Designing a nanobody against a phage head-tail connector protein

A largely helical surface that mixes hydrophobic side chains with polar and charged ones poses a chemical problem: a binder has to cover the greasy groups while replacing the hydrogen bonds that the polar groups made with water. The site considered here was such a surface, on the phage gp6-like head-tail connector protein from Lactobacillales. All structures and binding outcomes below were computed predictions, and none was measured.

The target sequence was: MDNYKLLELLKLKLGISTDLRDKFLKSLLSAVESEIENVLGITLDNNRTDHTHFIVDYAYHRYTNRESASIPRHLQWRMHNLALEAKEDEHVE

The starting nanobody (VHH) was: QVQLQESGGGLVQAGGSLRLSCAVSGIISSILGIYWYRQAPGKQRELVAIIASDGRIRYADSAKGRFTISRDNTKNTVYLQMDNLKPEDTAVYYCNAWTDTGQYWGQGTQVTVSS

Residues were numbered sequentially along each chain, not by an antibody scheme. In the starting model, all three binding loops reached the target. Leu32 and Tyr35 of CDR1 met target His80, CDR2 lay around target Leu84 and the C-terminal tail, and Trp98 of CDR3 rested against target Val39, Leu40, Met79 and His80. Every substitution was made in the binder, and each mutant was built from and compared with the current lead, initially this starting design.

The first mutant combined Leu32 to Ile in CDR1 with Gln103 to Asn in CDR3. Leu32 had lain against target Trp77 and His80, with a backbone hydrogen bond to the latter, while Gln103 grazed target Ile71 and Gln76. The pair was predicted to be deleterious and was dropped. No reliable pose emerged, so contacts could not explain the loss, and neither substitution could be blamed alone.

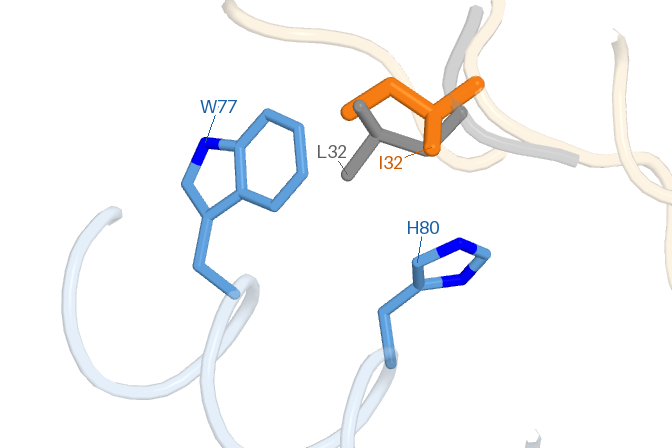
Leu32 to Ile is shown beside target Trp77 and His80, with the old side chain gray, the new one orange and target residues blue. These views use one predicted model apiece and draw its polar contacts as dashes; the text goes by what most predictions agree on, which may be fewer bonds.

Next came Ser30 to Tyr in CDR1 and Thr99 to Tyr in CDR3. Ser30 had no consistent partner, and Thr99 only brushed target Gln76. The modelled interface improved, and this mutant became the current lead. Tyr30 still lacked a stable contact, but the backbones of binder Tyr99 and Gly102 now hydrogen-bonded to target Gln76. Binder Arg56 gained a hydrogen bond to target Asn81, while binder Trp98 lost contact with target Leu40. A better-seated CDR3 backbone may have been responsible, though the credit belonged to the two substitutions jointly.

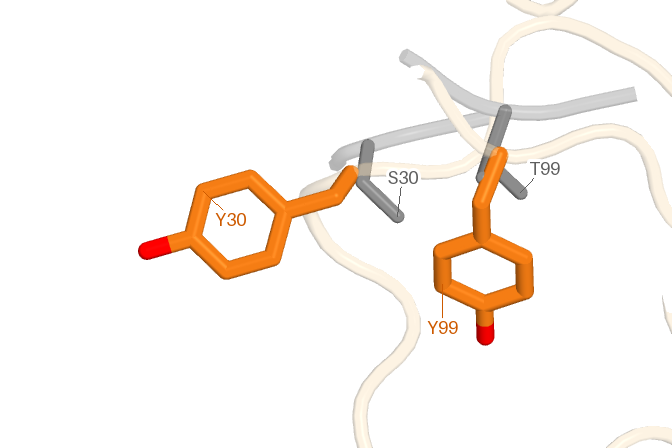
Thr99 to Tyr and Ser30 to Tyr are shown, with no target residue near enough to draw.

Tyr35 to Lys in CDR1 was paired with Gly102 to Pro in CDR3. Tyr35 had hydrogen-bonded to target His80 and rested against it and Ala83, and the Gly102 backbone had bonded to target Gln76. The mutant ranked far worse and was discarded. It had no dependable pose. Lysine removes an aromatic ring, and proline restricts the backbone and lacks an amide hydrogen, so either could have done the harm.

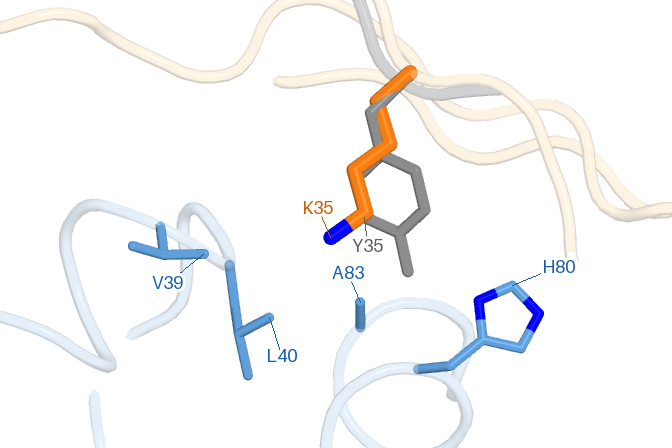
Tyr35 to Lys is laid onto the earlier pose, near target Val39, Leu40, His80 and Ala83.

Leu32 to Thr was tried alone, replacing the CDR1 side chain that lay against target Trp77 and His80. It was predicted to be beneficial and was carried forward. Thr32 kept the Trp77 contact and hydrogen-bonded to target Gln76 and His80, suggesting that a small hydroxyl-bearing residue suited this partly polar spot. The pose also shifted. The binder's Tyr30 backbone bonded to target Arg73, its Tyr35 reached target Val39, and its Ala52 moved from target Leu84 to Trp77. In exchange, binder Tyr37 stopped packing against target Val39, and binder Arg58 lost its bond to the target Gly41 backbone.

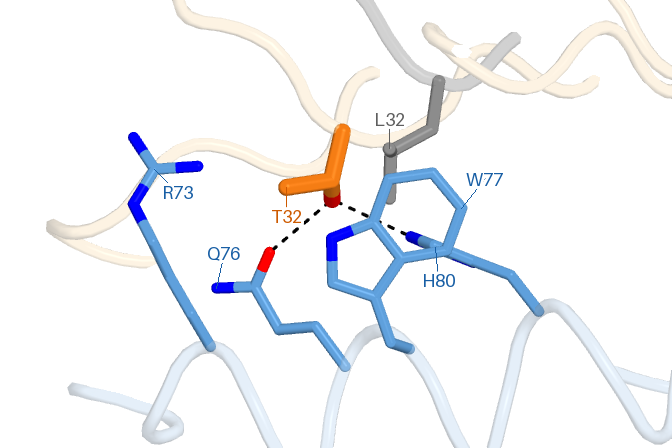
Leu32 to Thr is shown with target Arg73, Gln76, Trp77 and His80.

Tyr99 to Trp altered a CDR3 residue whose backbone bonded to target Gln76. The substitution was predicted to be neutral, and the current lead kept tyrosine. Trp99 made the same bond, probably because a main-chain contact depended little on which aromatic ring was attached.

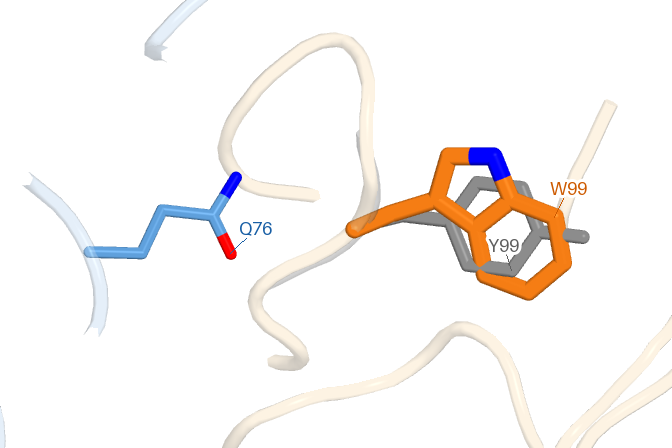
Tyr99 to Trp is shown beside target Gln76.

In CDR2, Asp54 to Met was combined with Arg58 to Trp. Asp54 had rested on target Trp77, while Arg58 bonded to the target Ala83 backbone and lay along Ala83, Leu84 and Ala86. The modelled interface deteriorated sharply, and the mutant was set aside without a trustworthy pose. A rigid indole may have been a poor replacement for arginine's flexible hydrogen-bond donor, but the effect of the methionine could not be separated out.

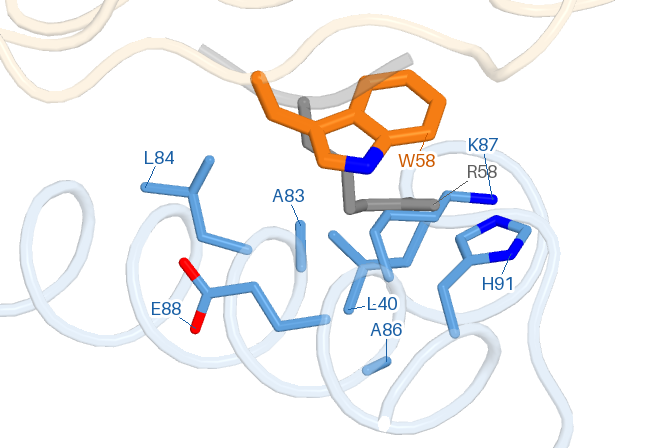
Arg58 to Trp is shown among target residues including Leu40, Ala83, Leu84 and Ala86.

Trp98 to Tyr changed the CDR3 ring that now touched target Val39, Ile71, Gln76, Met79 and His80. By the model, this mutant was less likely to bind, and tryptophan stayed. Tyr98 retained those partners except Val39. Elsewhere, binder Tyr35 traded target Ala83 for Leu40, binder Arg58 regained the target Gly41 backbone, and binder Ile50 lost target Ala83 and Leu84. The smaller ring apparently could not span the whole patch.

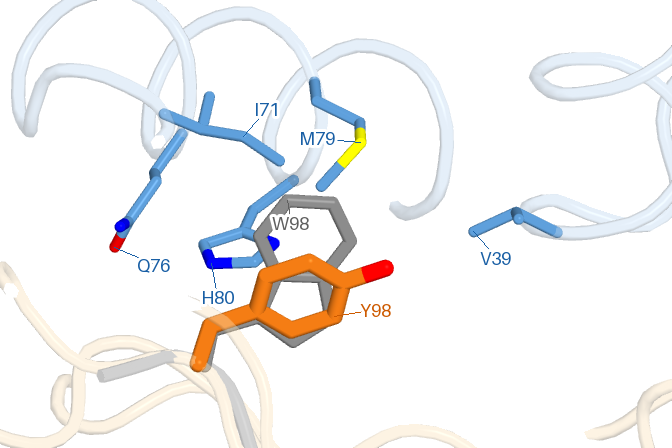
Trp98 to Tyr is shown with target Val39, Ile71, Gln76, Met79 and His80.

Tyr35 to Asp replaced the CDR1 residue that contacted target Val39, His80 and Ala83 and hydrogen-bonded to the histidine. It was predicted to be severely damaging and was not kept. The binder could not be placed reliably. A short carboxylate would plausibly lose both the ring's packing and the hydroxyl's reach, while putting a charge beside nonpolar groups.

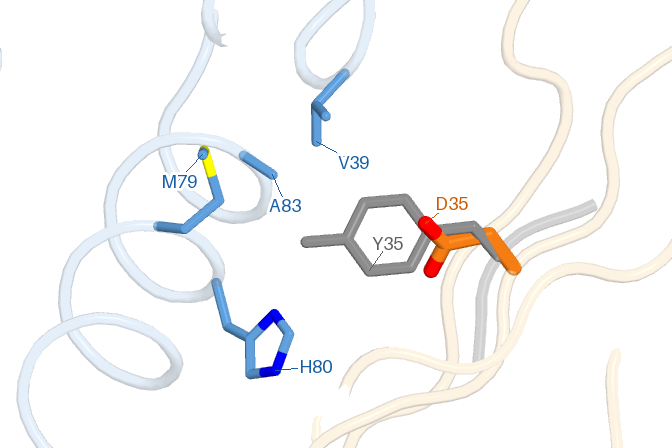
Tyr35 to Asp is overlaid on the earlier pose, with target Val39, Met79, His80 and Ala83.

Trp98 to Ile returned to the CDR3 position bridging target Val39, Ile71, Gln76, Met79 and His80. This mutant ranked far worse, leaving the current lead unchanged. No convincing complex was obtained. Together with the milder loss for tyrosine, the result suggested that this patch needed a broad aromatic face, and that hydrophobicity alone was insufficient.

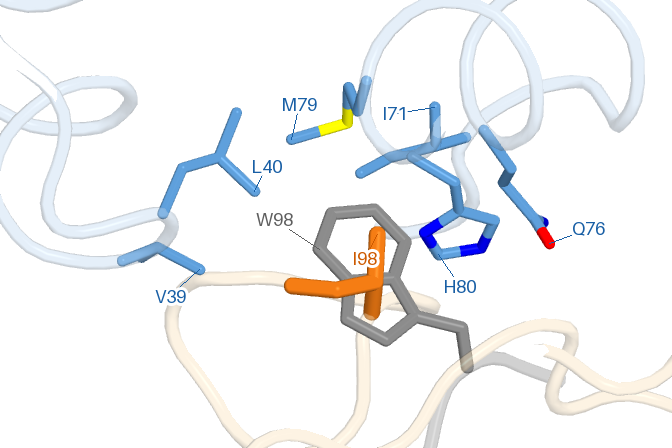
Trp98 to Ile is shown with target Val39, Leu40, Ile71, Gln76, Met79 and His80.

Ala52 to Phe enlarged a CDR2 side chain that sat against target Trp77. The substitution was predicted to be strongly deleterious and was rejected. Its pose was uncertain, but a reasonable inference was that a space fitting a methyl group could not take an added phenyl ring.

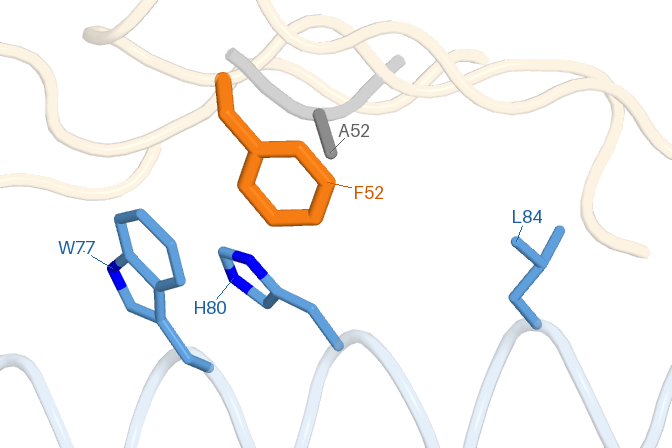
Ala52 to Phe is shown near target Trp77, His80 and Leu84.

Arg56 to Lys exchanged one positive residue for another in CDR2, where arginine hydrogen-bonded to target Asn81 and leaned on Leu84. It was predicted to be tolerated, ranking about the same, and the current lead retained arginine. Lys56 kept the Leu84 contact but not the hydrogen bond, which therefore seemed to contribute little.

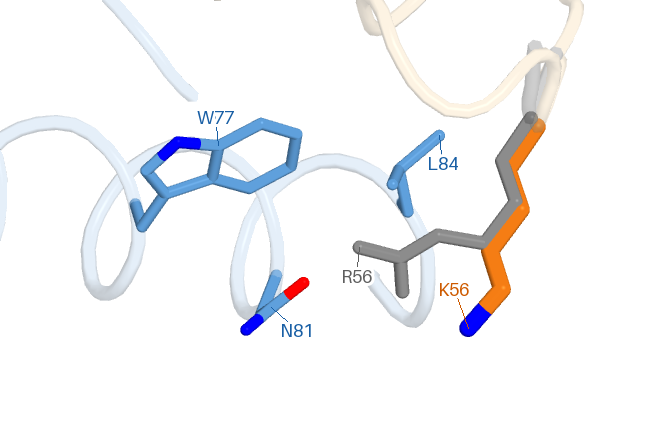
Arg56 to Lys is shown with target Trp77, Asn81 and Leu84.

Another mutant joined Asp54 to Val in CDR2 with Gln103 to Leu in CDR3. Asp54 had contacted target Trp77, and Gln103 had only skimmed target Ile71. The modelled interface deteriorated greatly, and neither substitution was kept. Both made a polar position hydrophobic, but without a credible pose or separate mutants, the cause remained unresolved.

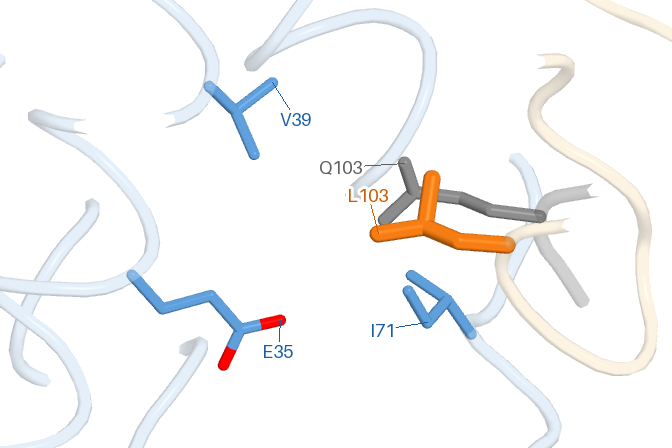
Gln103 to Leu is shown near target Glu35, Val39 and Ile71.

Gly33 to Trp added a side chain at a CDR1 position in faint contact with target His80. The model made this mutant much less likely to bind, so glycine stayed. No settled pose was found. Lying between binder Thr32 and Tyr35, both bonded to that histidine, the position may have had little spare room.

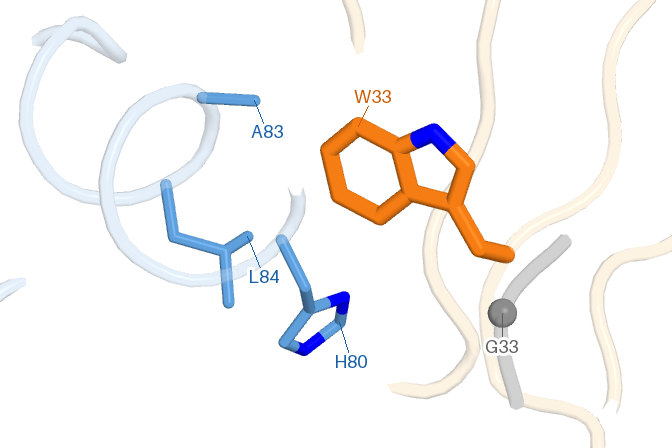
Gly33 to Trp is shown with target His80, Ala83 and Leu84.

Tyr35 to Met in CDR1 came with Thr101 to Ile in CDR3. Tyr35 had engaged target Val39, His80 and Ala83, whereas Thr101 lightly touched target Ser70. The pair was predicted to be highly damaging and was dropped. There was no reliable structure to inspect. Methionine lacks both ring and hydroxyl, so the loss fitted the other Tyr35 replacements, although Ile101 could have contributed.

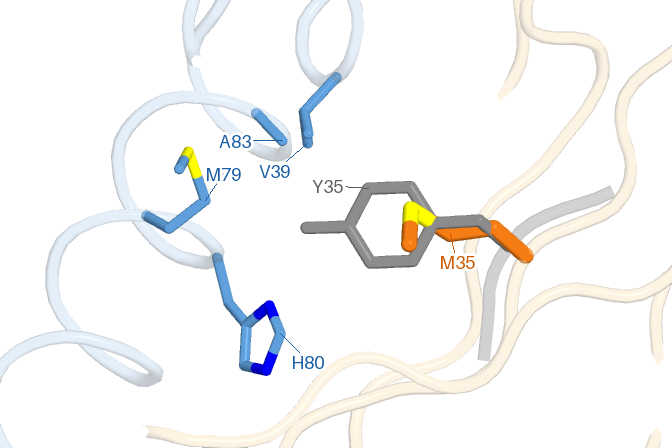
Tyr35 to Met is laid onto the earlier pose, beside target Val39, Met79, His80 and Ala83.

Arg58 to Glu reversed the charge of the CDR2 residue that bonded to the target Ala83 backbone and contacted Ala83, Leu84 and Ala86. It ranked far worse and was not carried forward. The complex was poorly defined. Arginine can donate hydrogen bonds to backbone carbonyls and glutamate cannot, which offered a likely explanation.

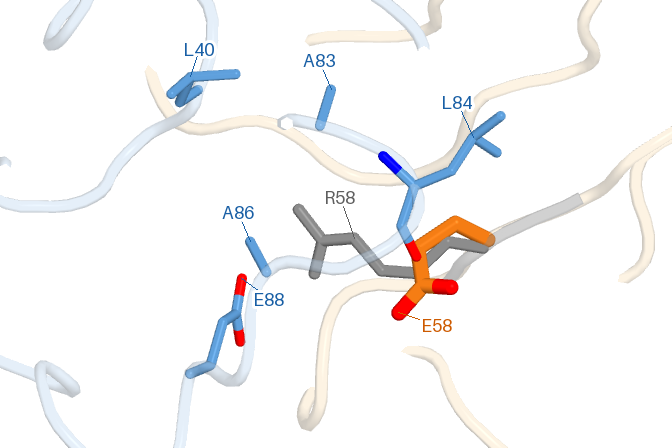
Arg58 to Glu is overlaid on the earlier pose, with target Leu40, Ala83, Leu84, Ala86 and Glu88.

Gln103 to Arg lengthened the CDR3 side chain that just reached target Ile71. It was predicted to be advantageous, and the mutant became the current lead. Arg103 lay against both target Val39 and Ile71. Binder Tyr35 and Trp98 gained contact with target Leu40, and framework Leu47 with target Gly41, while Tyr35 gave up target Val39 and Ala83 and binder Ile50 lost Ala83. Arginine's length probably let it cover hydrophobic surface while keeping its charged tip solvated.

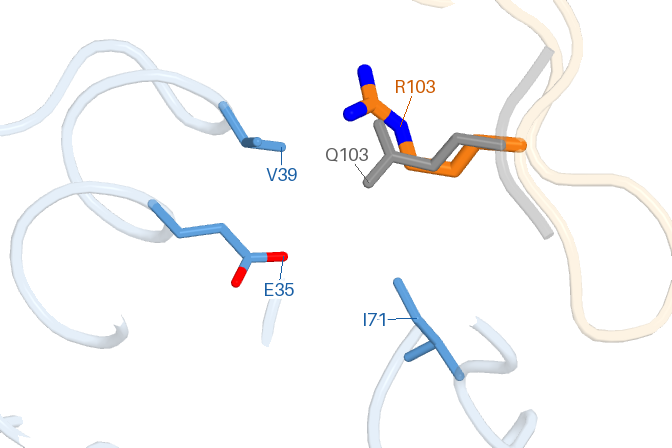
Gln103 to Arg is shown with target Glu35, Val39 and Ile71.

Ile57 to Gln changed a CDR2 residue in marginal contact with target Leu84 and Lys87. The modelled interface deteriorated, and isoleucine was retained. Gln57 grazed only Leu84. In the binder's CDR3, a backbone bond to target Gln76 passed from Asp100 to Tyr99, Asp100 gained a salt bridge with target Arg73, and Thr101 lost its main-chain bond to target Ile71. These mixed, distant changes did not clearly explain the outcome.

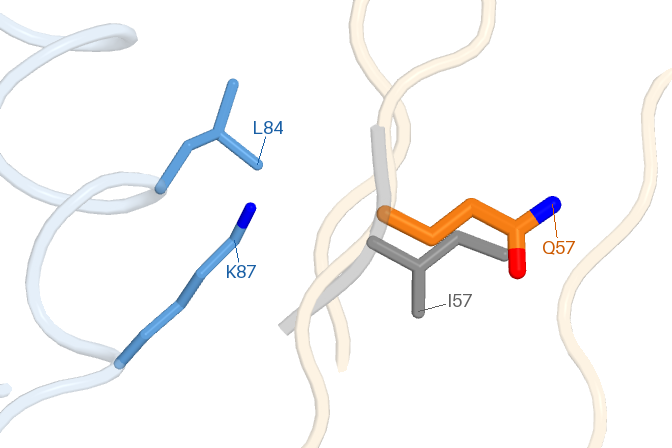
Ile57 to Gln is shown beside target Leu84 and Lys87.

Ala52 to Ser in CDR2 was combined with Asp100 to Tyr in CDR3. Ala52 had sat against target Trp77, and the Asp100 backbone had bonded to target Gln76. By the model, the mutant was far less likely to bind, and it was discarded. Its placement was unreliable. A hydroxyl against the tryptophan or a bulky ring disturbing CDR3 could each have been the cause.

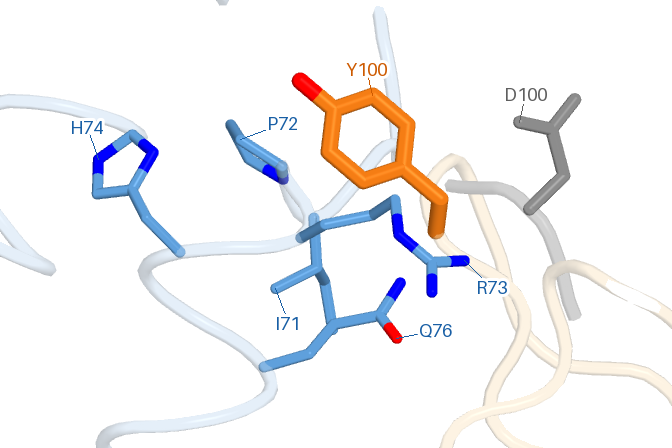
Asp100 to Tyr is laid onto the earlier pose, near target Ile71, Pro72, Arg73, His74 and Gln76.

Gly33 to Glu revisited the CDR1 glycine that brushed target His80. It was predicted to be strongly deleterious, and the current lead stood. Again no dependable pose emerged. Since glutamate and tryptophan differ so much yet fared alike, the position probably needed glycine's small size or its backbone freedom.

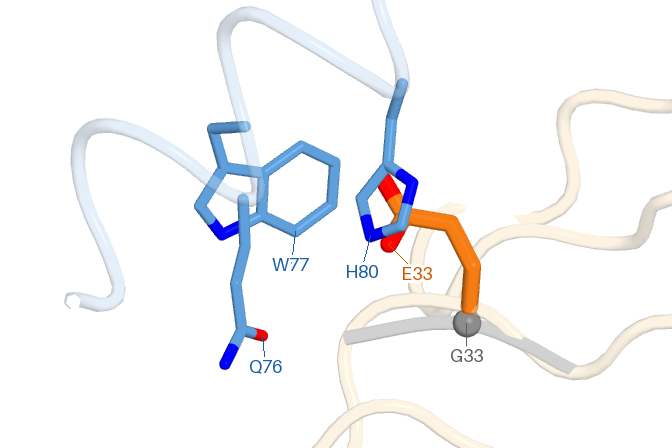
Gly33 to Glu is overlaid on the earlier pose, with target Gln76, Trp77 and His80.

The best design overall carried Ser30 to Tyr, Leu32 to Thr, Thr99 to Tyr and Gln103 to Arg. It ranked far better than the start, and its interface was predicted with confidence.

Its sequence was: QVQLQESGGGLVQAGGSLRLSCAVSGIISYITGIYWYRQAPGKQRELVAIIASDGRIRYADSAKGRFTISRDNTKNTVYLQMDNLKPEDTAVYYCNAWYDTGRYWGQGTQVTVSS

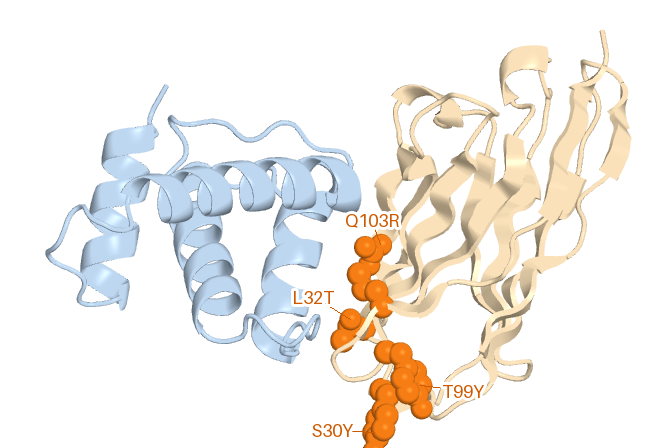
The whole final complex is shown with the target pale blue, the binder pale orange and the side chains that differ from the start as orange spheres.

The predictions favored a binder built around target His80 and the neighboring hydrophobic surface of Val39, Leu40 and Met79. On the binder, this meant a broad tryptophan ring at 98, a tyrosine at 35 that could both pack and hydrogen-bond, and a small polar threonine at 32 bonding to target Gln76 and His80. Around that core, they favored arginine at 58 as a donor to the target backbone at Leu40, Gly41 and Ala83, and a long arginine at 103 across target Val39 and Ile71. Backbone bonds from CDR3 to target Gln76 and Ile71 supported the arrangement, and the binder tyrosines at 30 and 99 were favored as a pair.

The modelled interface accepted tryptophan at binder position 99 and lysine at 56, but favored keeping isoleucine at 57. The changes it argued against most were added bulk at binder Gly33 or Ala52, loss of the aromatic rings at 35 or 98, and a negative charge at 58.